# Side-chain substitutions in a minibinder against the OPG067 BEN domain

The target is the BEN domain of vaccinia virus protein OPG067: NQKTYKLFSDISAIGKASQNPSKMVYALLLYMFPNLFGDDHRFIRYRMHPMSKIKHKIFSPFKLNLIRILVEERFYNNECRSNKWRIIGTQVDKMLIAESDKYTIDARYNL

The starting design is a 78-residue minibinder: SLAEKLEKKLRKLFRASPYSAGTAYVKYALLMEDEKEGKKLQKAYLKFKKAKTDKEKDKAIDELAKVVIKNGVFDPNE

Here is the predicted structure of the unmutated complex.
Amino acid sequence: NQKTYKLFSDISAIGKASQNPSKMVYALLLYMFPNLFGDDHRFIRYRMHPMSKIKHKIFSPFKLNLIRILVEERFYNNECRSNKWRIIGTQVDKMLIAESDKYTIDARYNL
Amino acid sequence: SLAEKLEKKLRKLFRASPYSAGTAYVKYALLMEDEKEGKKLQKAYLKFKKAKTDKEKDKAIDELAKVVIKNGVFDPNE
Repeated sequence: NQKTYKLFSDISAIGKASQNPSKMVYALLLYMFPNLFGDDHRFIRYRMHPMSKIKHKIFSPFKLNLIRILVEERFYNNECRSNKWRIIGTQVDKMLIAESDKYTIDARYNL
Repeated sequence: SLAEKLEKKLRKLFRASPYSAGTAYVKYALLMEDEKEGKKLQKAYLKFKKAKTDKEKDKAIDELAKVVIKNGVFDPNE
């Protein structure tokens, strides 16, 4: 009940505050996946696109589609073309990697 | 009734802007755990986006509201 009201308010506010599509996707991912960079994320890495270099999982296609809808309504006048969406995904994956490096999970694995 | 109250609120949110409509849809889609019911919700949202008349838009919003009510995912702060 209180959770559902807060969820609607936060999603709307996050989207309106986002400066560009990649930052909007990133902010919404952080909101929808609160454990993304928690103490345990050294065991689970999520990406928007498949990567061959590291063990990872792909974000739920369902939730990615919901994020895409909001980005389209905010930035693309109803539709974000597939080639543009792929570029956004690559930019977001770079941001996810950079943020993971701040928590030193990958760097600590010089153990 | 609760149903009428929800339908009125959804019409207001959906008519305010495409972004407001999108955020409302996404809110209920995230709360919907049943895949088949989630597809019904998506279908109603797509009907709203494709609608050309106010009557068609309201019909799509009412369809979306029925799915929300059936699954008990409505906002109780209303």

The site is mostly helical. Target residues Leu7, Phe8, Ile11, Met32, Leu66, Ile69 and Leu70 form a hydrophobic surface, bordered by polar residues including Ser12 and Glu73. The binder lays helix 2 along this surface, while Tyr45 and Lys49 of its helix 3 reach target Glu73.

All structures and effects on binding described here are computed predictions, not laboratory measurements. Each step makes one substitution in the parent, the best design so far, and is judged against it.

## G38A

G38A, in helix 3, is expected to leave affinity about the same and is not retained. Alanine reaches target Phe62, whereas glycine has no steady partner. The binder also shifts, gaining some contacts and losing others, which may offset the addition.

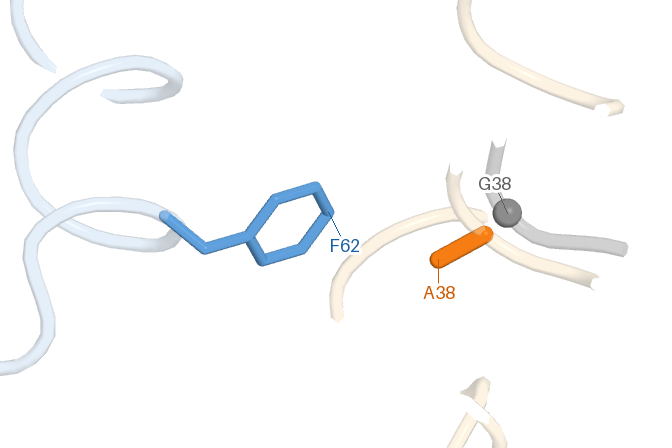
G38A beside target Phe62, with the old side chain in gray, the new one in orange and the target in blue. The close-ups each come from a single predicted structure, whose polar contacts are dashed; a bond that most other predictions lack is treated as absent in the text.

## A29R

Predicted affinity hardly changes with A29R in helix 2, so the parent stands. Arginine keeps alanine's contact with target Leu66 and extends to Phe62. A long side chain evidently fits, but these nonpolar neighbors offer its charge no counterpart.

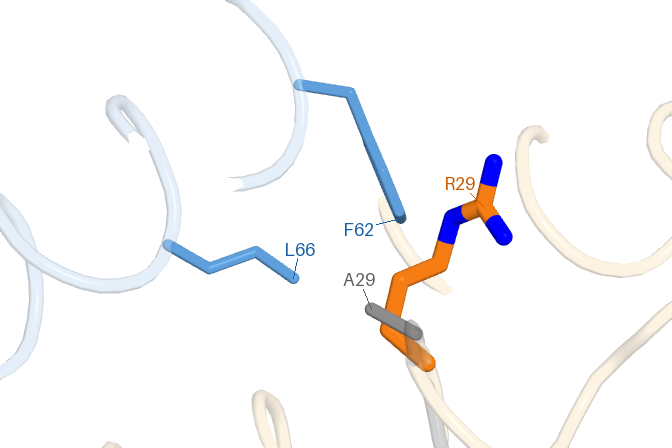
A29R with target Phe62 and Leu66.

## T23V

T23V, in helix 2, is expected to enhance affinity and enters the parent. Threonine lies against target Phe8, Ser12 and Leu70; valine keeps these partners and adds Ile11. The two side chains have nearly the same shape, so the benefit probably comes from replacing a hydroxyl with a methyl group in largely hydrophobic surroundings.

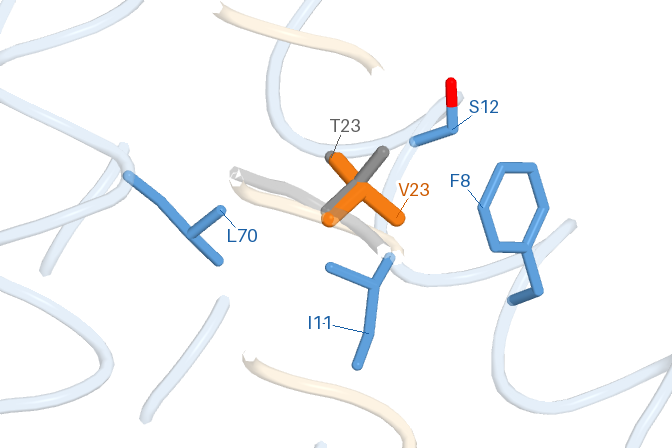
T23V among target Phe8, Ile11, Ser12 and Leu70.

## V23L

At the same position, V23L is expected to reduce affinity greatly, and valine stays. Where valine nestles among target Phe8, Ile11, Ser12 and Leu70, leucine leaves the binder without a reliably modelled placement. Leucine is larger and branches farther from the backbone, which suggests that shape matters here as well as hydrophobicity.

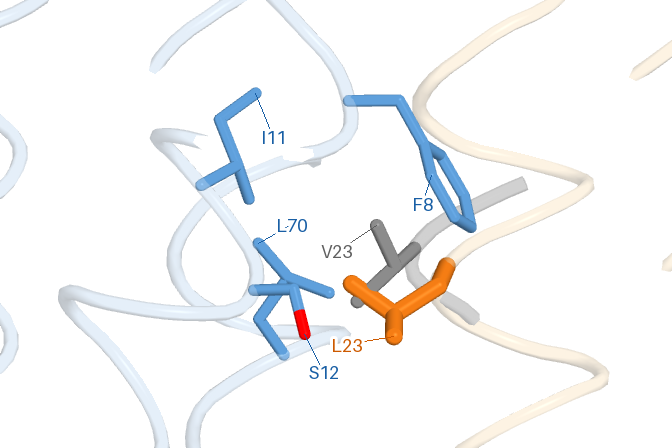
V23L with target Phe8, Ile11, Ser12 and Leu70.

## Y19F

Y19F, early in helix 2, has little expected effect on affinity and is set aside. Phenylalanine loses the hydrogen bond to the backbone of target Ser12, but preserves the ring's packing and adds target Met24 and Leu70. The hydroxyl appears dispensable.

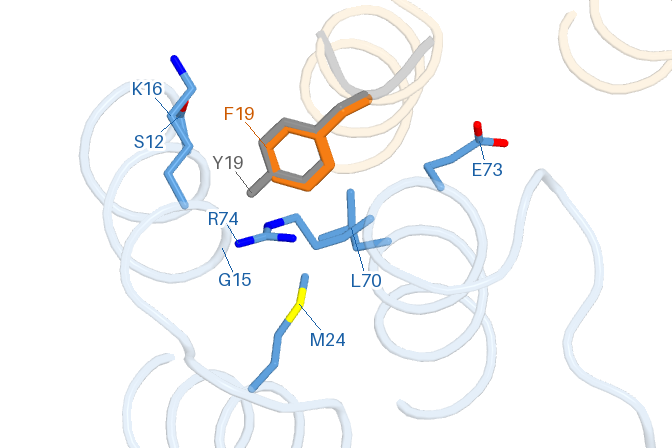
Y19F with target Ser12, Gly15, Lys16, Met24, Leu70, Glu73 and Arg74.

## Y19R

With Y19R, expected affinity stays near that of the parent, which keeps tyrosine. The ring's broad packing and backbone hydrogen bond give way to a salt bridge with target Glu73. Charge pairing may compensate, although the binder also sits differently, which complicates the comparison.

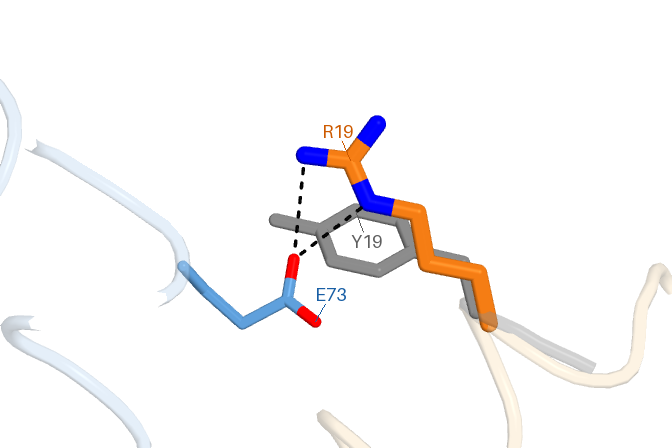
Y19R and target Glu73, with the old binder superimposed on the new pose.

## Y45N

A large reduction in affinity is expected from Y45N in helix 3, and it is rejected. Tyrosine rests on target Ile69 and donates a hydrogen bond to Glu73. With asparagine, which is probably too short to do both jobs, no dependable bound arrangement emerges.

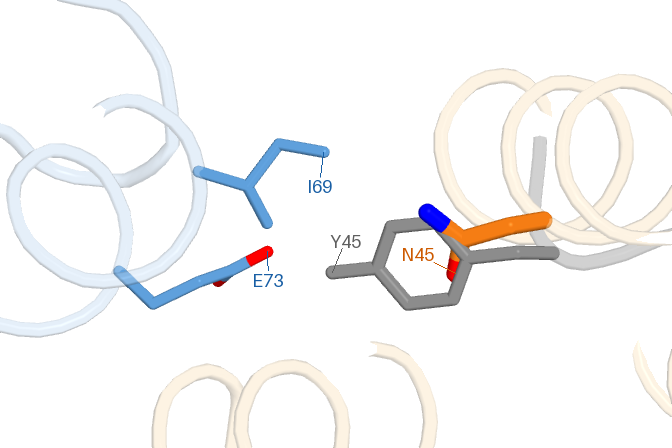
Y45N with target Ile69 and Glu73.

## Y45K

Y45K is also expected to reduce affinity sharply, so tyrosine remains. Lysine could in principle pair with target Glu73, yet the modelled complex is too uncertain to assign contacts. Together, the two replacements suggest that the aromatic ring against target Ile69 matters.

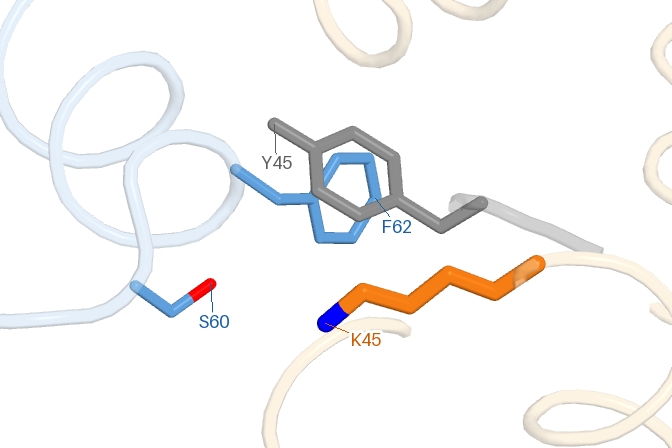
Y45K with target Ser60 and Phe62, the old binder overlaid on the new pose.

## A3L

In helix 1, A3L is expected to make no appreciable difference to affinity and is not kept. Neither alanine nor leucine engages the target steadily, so the added hydrophobic surface has no partner there.

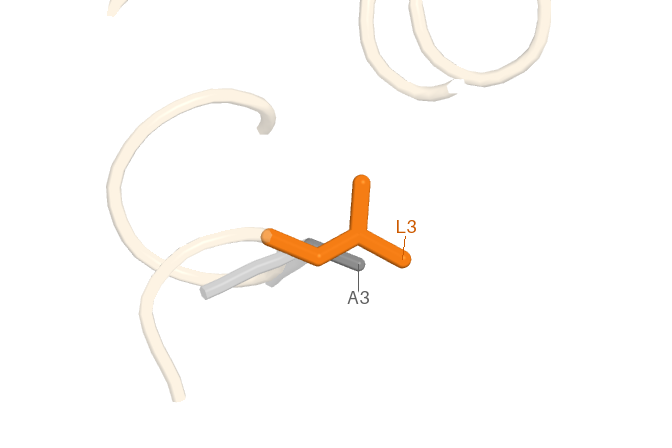
A3L, with no target residue near enough to draw.

## V23I

V23I is expected to reduce affinity, leaving valine in place. Isoleucine holds target Phe8, Ile11 and Ser12 but loses Leu70, and binder Tyr19 loses its hydrogen bond and packing with target Ser12. In this parent, the extra carbon may disturb the seating of helix 2.

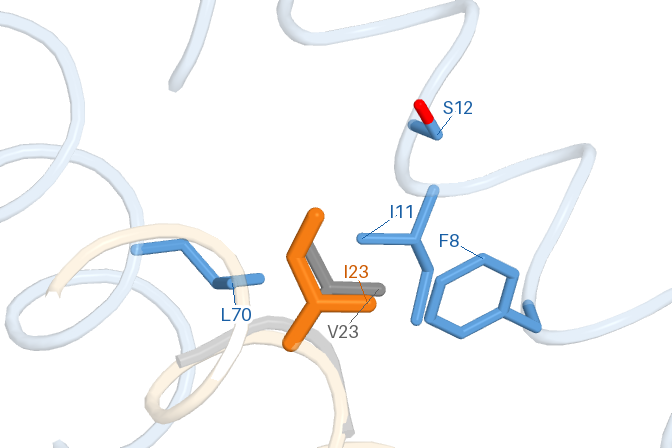
V23I among target Phe8, Ile11, Ser12 and Leu70.

## G22A

The helix 2 substitution G22A is expected to enhance affinity and is carried forward. Glycine only grazes target Leu70, whereas alanine rests against target Glu73; binder Tyr19 also gains target Met24. The methyl group plausibly fills a small gap, and alanine's greater helix propensity may contribute.

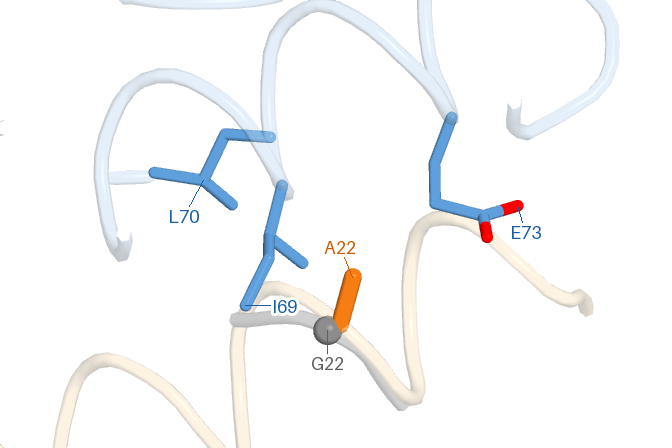
G22A with target Ile69, Leu70 and Glu73.

## V26M

Affinity is expected to fall with V26M, in the middle of helix 2, and the parent is unchanged. Methionine keeps valine's contacts with target Leu66 and Leu70 and reaches Met32. However, binder Leu30 loses target Lys63, and binder Tyr19 exchanges some partners. The longer, more flexible chain may cost more in fit than it gains in reach.

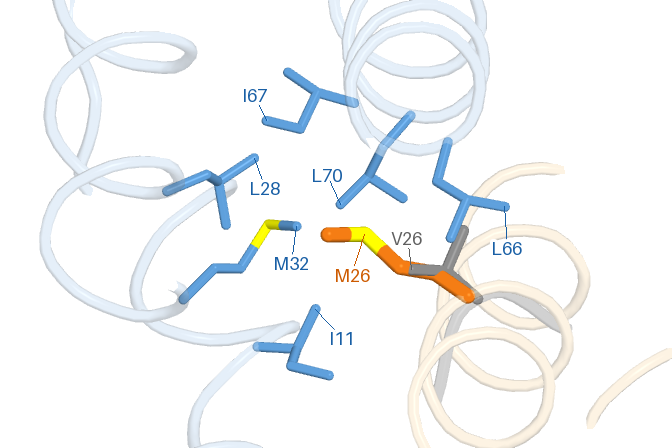
V26M with target Ile11, Leu28, Met32, Leu66, Ile67 and Leu70.

## L31M

L31M, late in helix 2, is predicted to be roughly neutral for affinity and is not adopted. Leucine has no steady target contact in this parent, while methionine meets target Tyr5 and Phe8. Nearby, binder Leu30 trades target Met32 for Phe8. The contacts do not explain why the added packing brings no benefit.

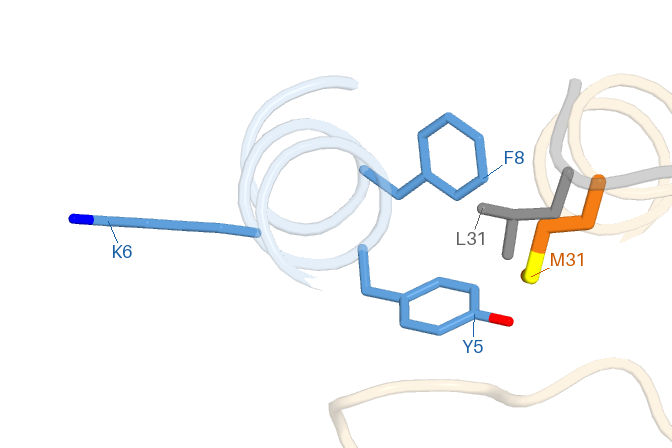
L31M beside target Tyr5, Lys6 and Phe8.

## V23I with Ala22 present

Made in the parent that carries Ala22, V23I is expected to leave affinity essentially unchanged, and valine is retained. Isoleucine now keeps valine's contacts with target Ile11, Ser12 and Leu70 and adds Phe8. The earlier isoleucine variant differs only at binder position 22, so tolerance of the extra carbon appears to depend on that neighbor.

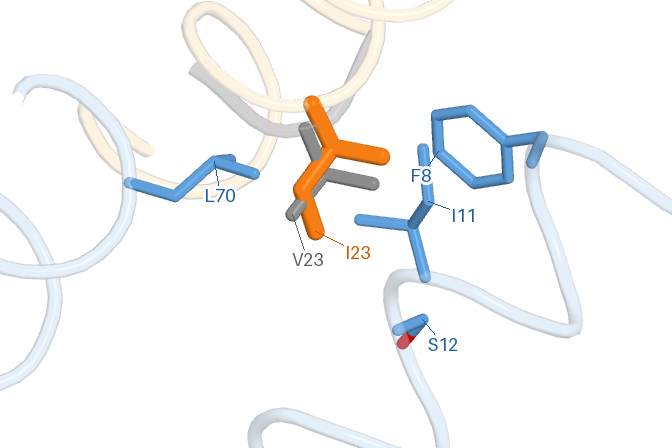
V23I with target Phe8, Ile11, Ser12 and Leu70.

## P18S

Little change in affinity is expected from P18S, near the start of helix 2, so proline stays. Proline just brushes target Glu73, whereas serine forms a hydrogen bond with it. Such a bond competes with water and may yield little net gain.

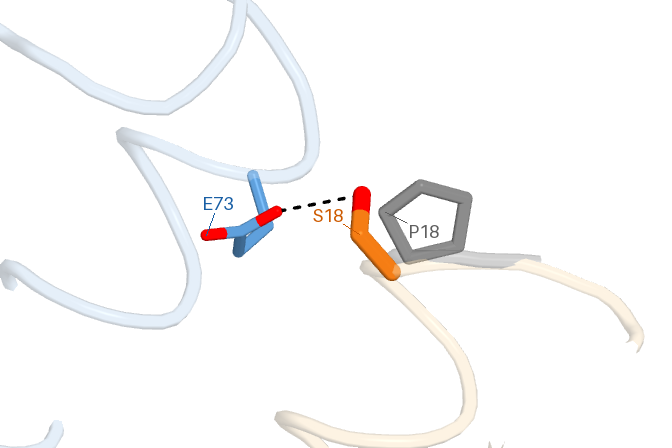
P18S beside target Glu73.

## S20T

S20T, in helix 2, is expected to enhance affinity and joins the parent. Serine has no steady target contact, and threonine only skims target Phe8. Farther along, binder Lys27 and Leu30 gain target Leu7, while binder Tyr19 loses target Met24. The benefit may therefore be indirect, arising from how the helix settles.

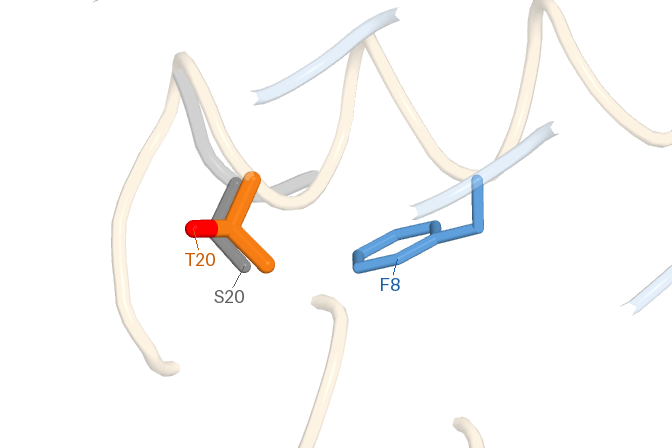
S20T beside target Phe8.

## Y19D

Y19D is expected to reduce affinity and is discarded. Tyrosine hydrogen-bonds to the backbone of target Ile11 and Ser12 and lies against Ser12, Lys16, Glu73 and Arg74. Aspartate gives up these contacts and brings a negative charge close to Glu73. Since arginine is tolerated in an earlier parent, repulsion probably compounds the loss of the ring.

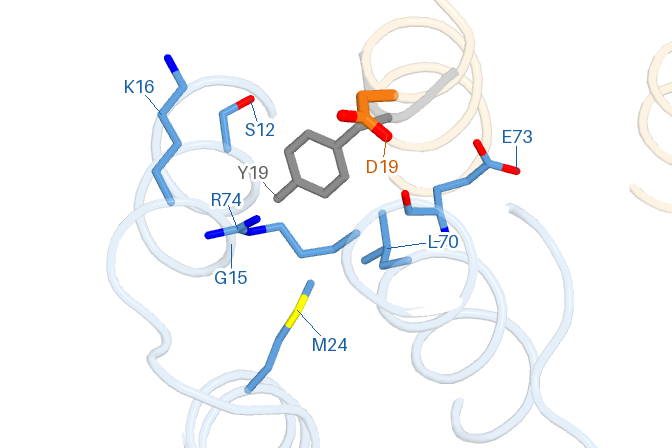
Y19D with target Ser12, Gly15, Lys16, Met24, Leu70, Glu73 and Arg74.

## S20T, G22A and T23V together

The best design carries these three substitutions, which together are expected to enhance affinity greatly over the start, and its interface is modelled with confidence.

Its sequence is: SLAEKLEKKLRKLFRASPYTAAVAYVKYALLMEDEKEGKKLQKAYLKFKKAKTDKEKDKAIDELAKVVIKNGVFDPNE

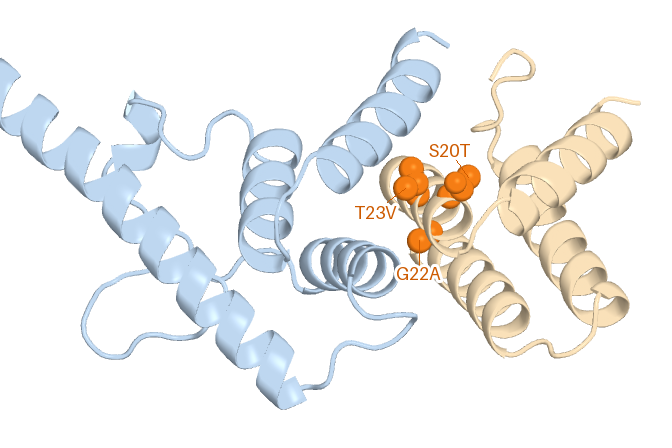
The final complex, with the target in pale blue, the binder in pale orange and the side chains changed by S20T, G22A and T23V as orange spheres.

The predictions favor a binder helix that fits closely against the target's hydrophobic surface. Binder Val23 and Val26 cover target Phe8, Ile11, Leu66 and Leu70, supported by binder Leu13, Tyr25, Lys27, Ala29, Leu30 and Leu31. Compact side chains do best at the center: valine at 23 and 26, alanine rather than glycine at 22, and threonine rather than serine at 20.

Around target Glu73, the predictions favor keeping binder Tyr45 against target Ile69, with binder Lys49 supplying a salt bridge. Binder position 19 accepts an aromatic ring, or arginine with a different placement. They disfavor aspartate at 19, asparagine or lysine at 45, methionine at 26 and leucine at 23, where isoleucine is neutral at best. Extra contacts from positions 18, 29, 31 and 38 bring no predicted gain in affinity.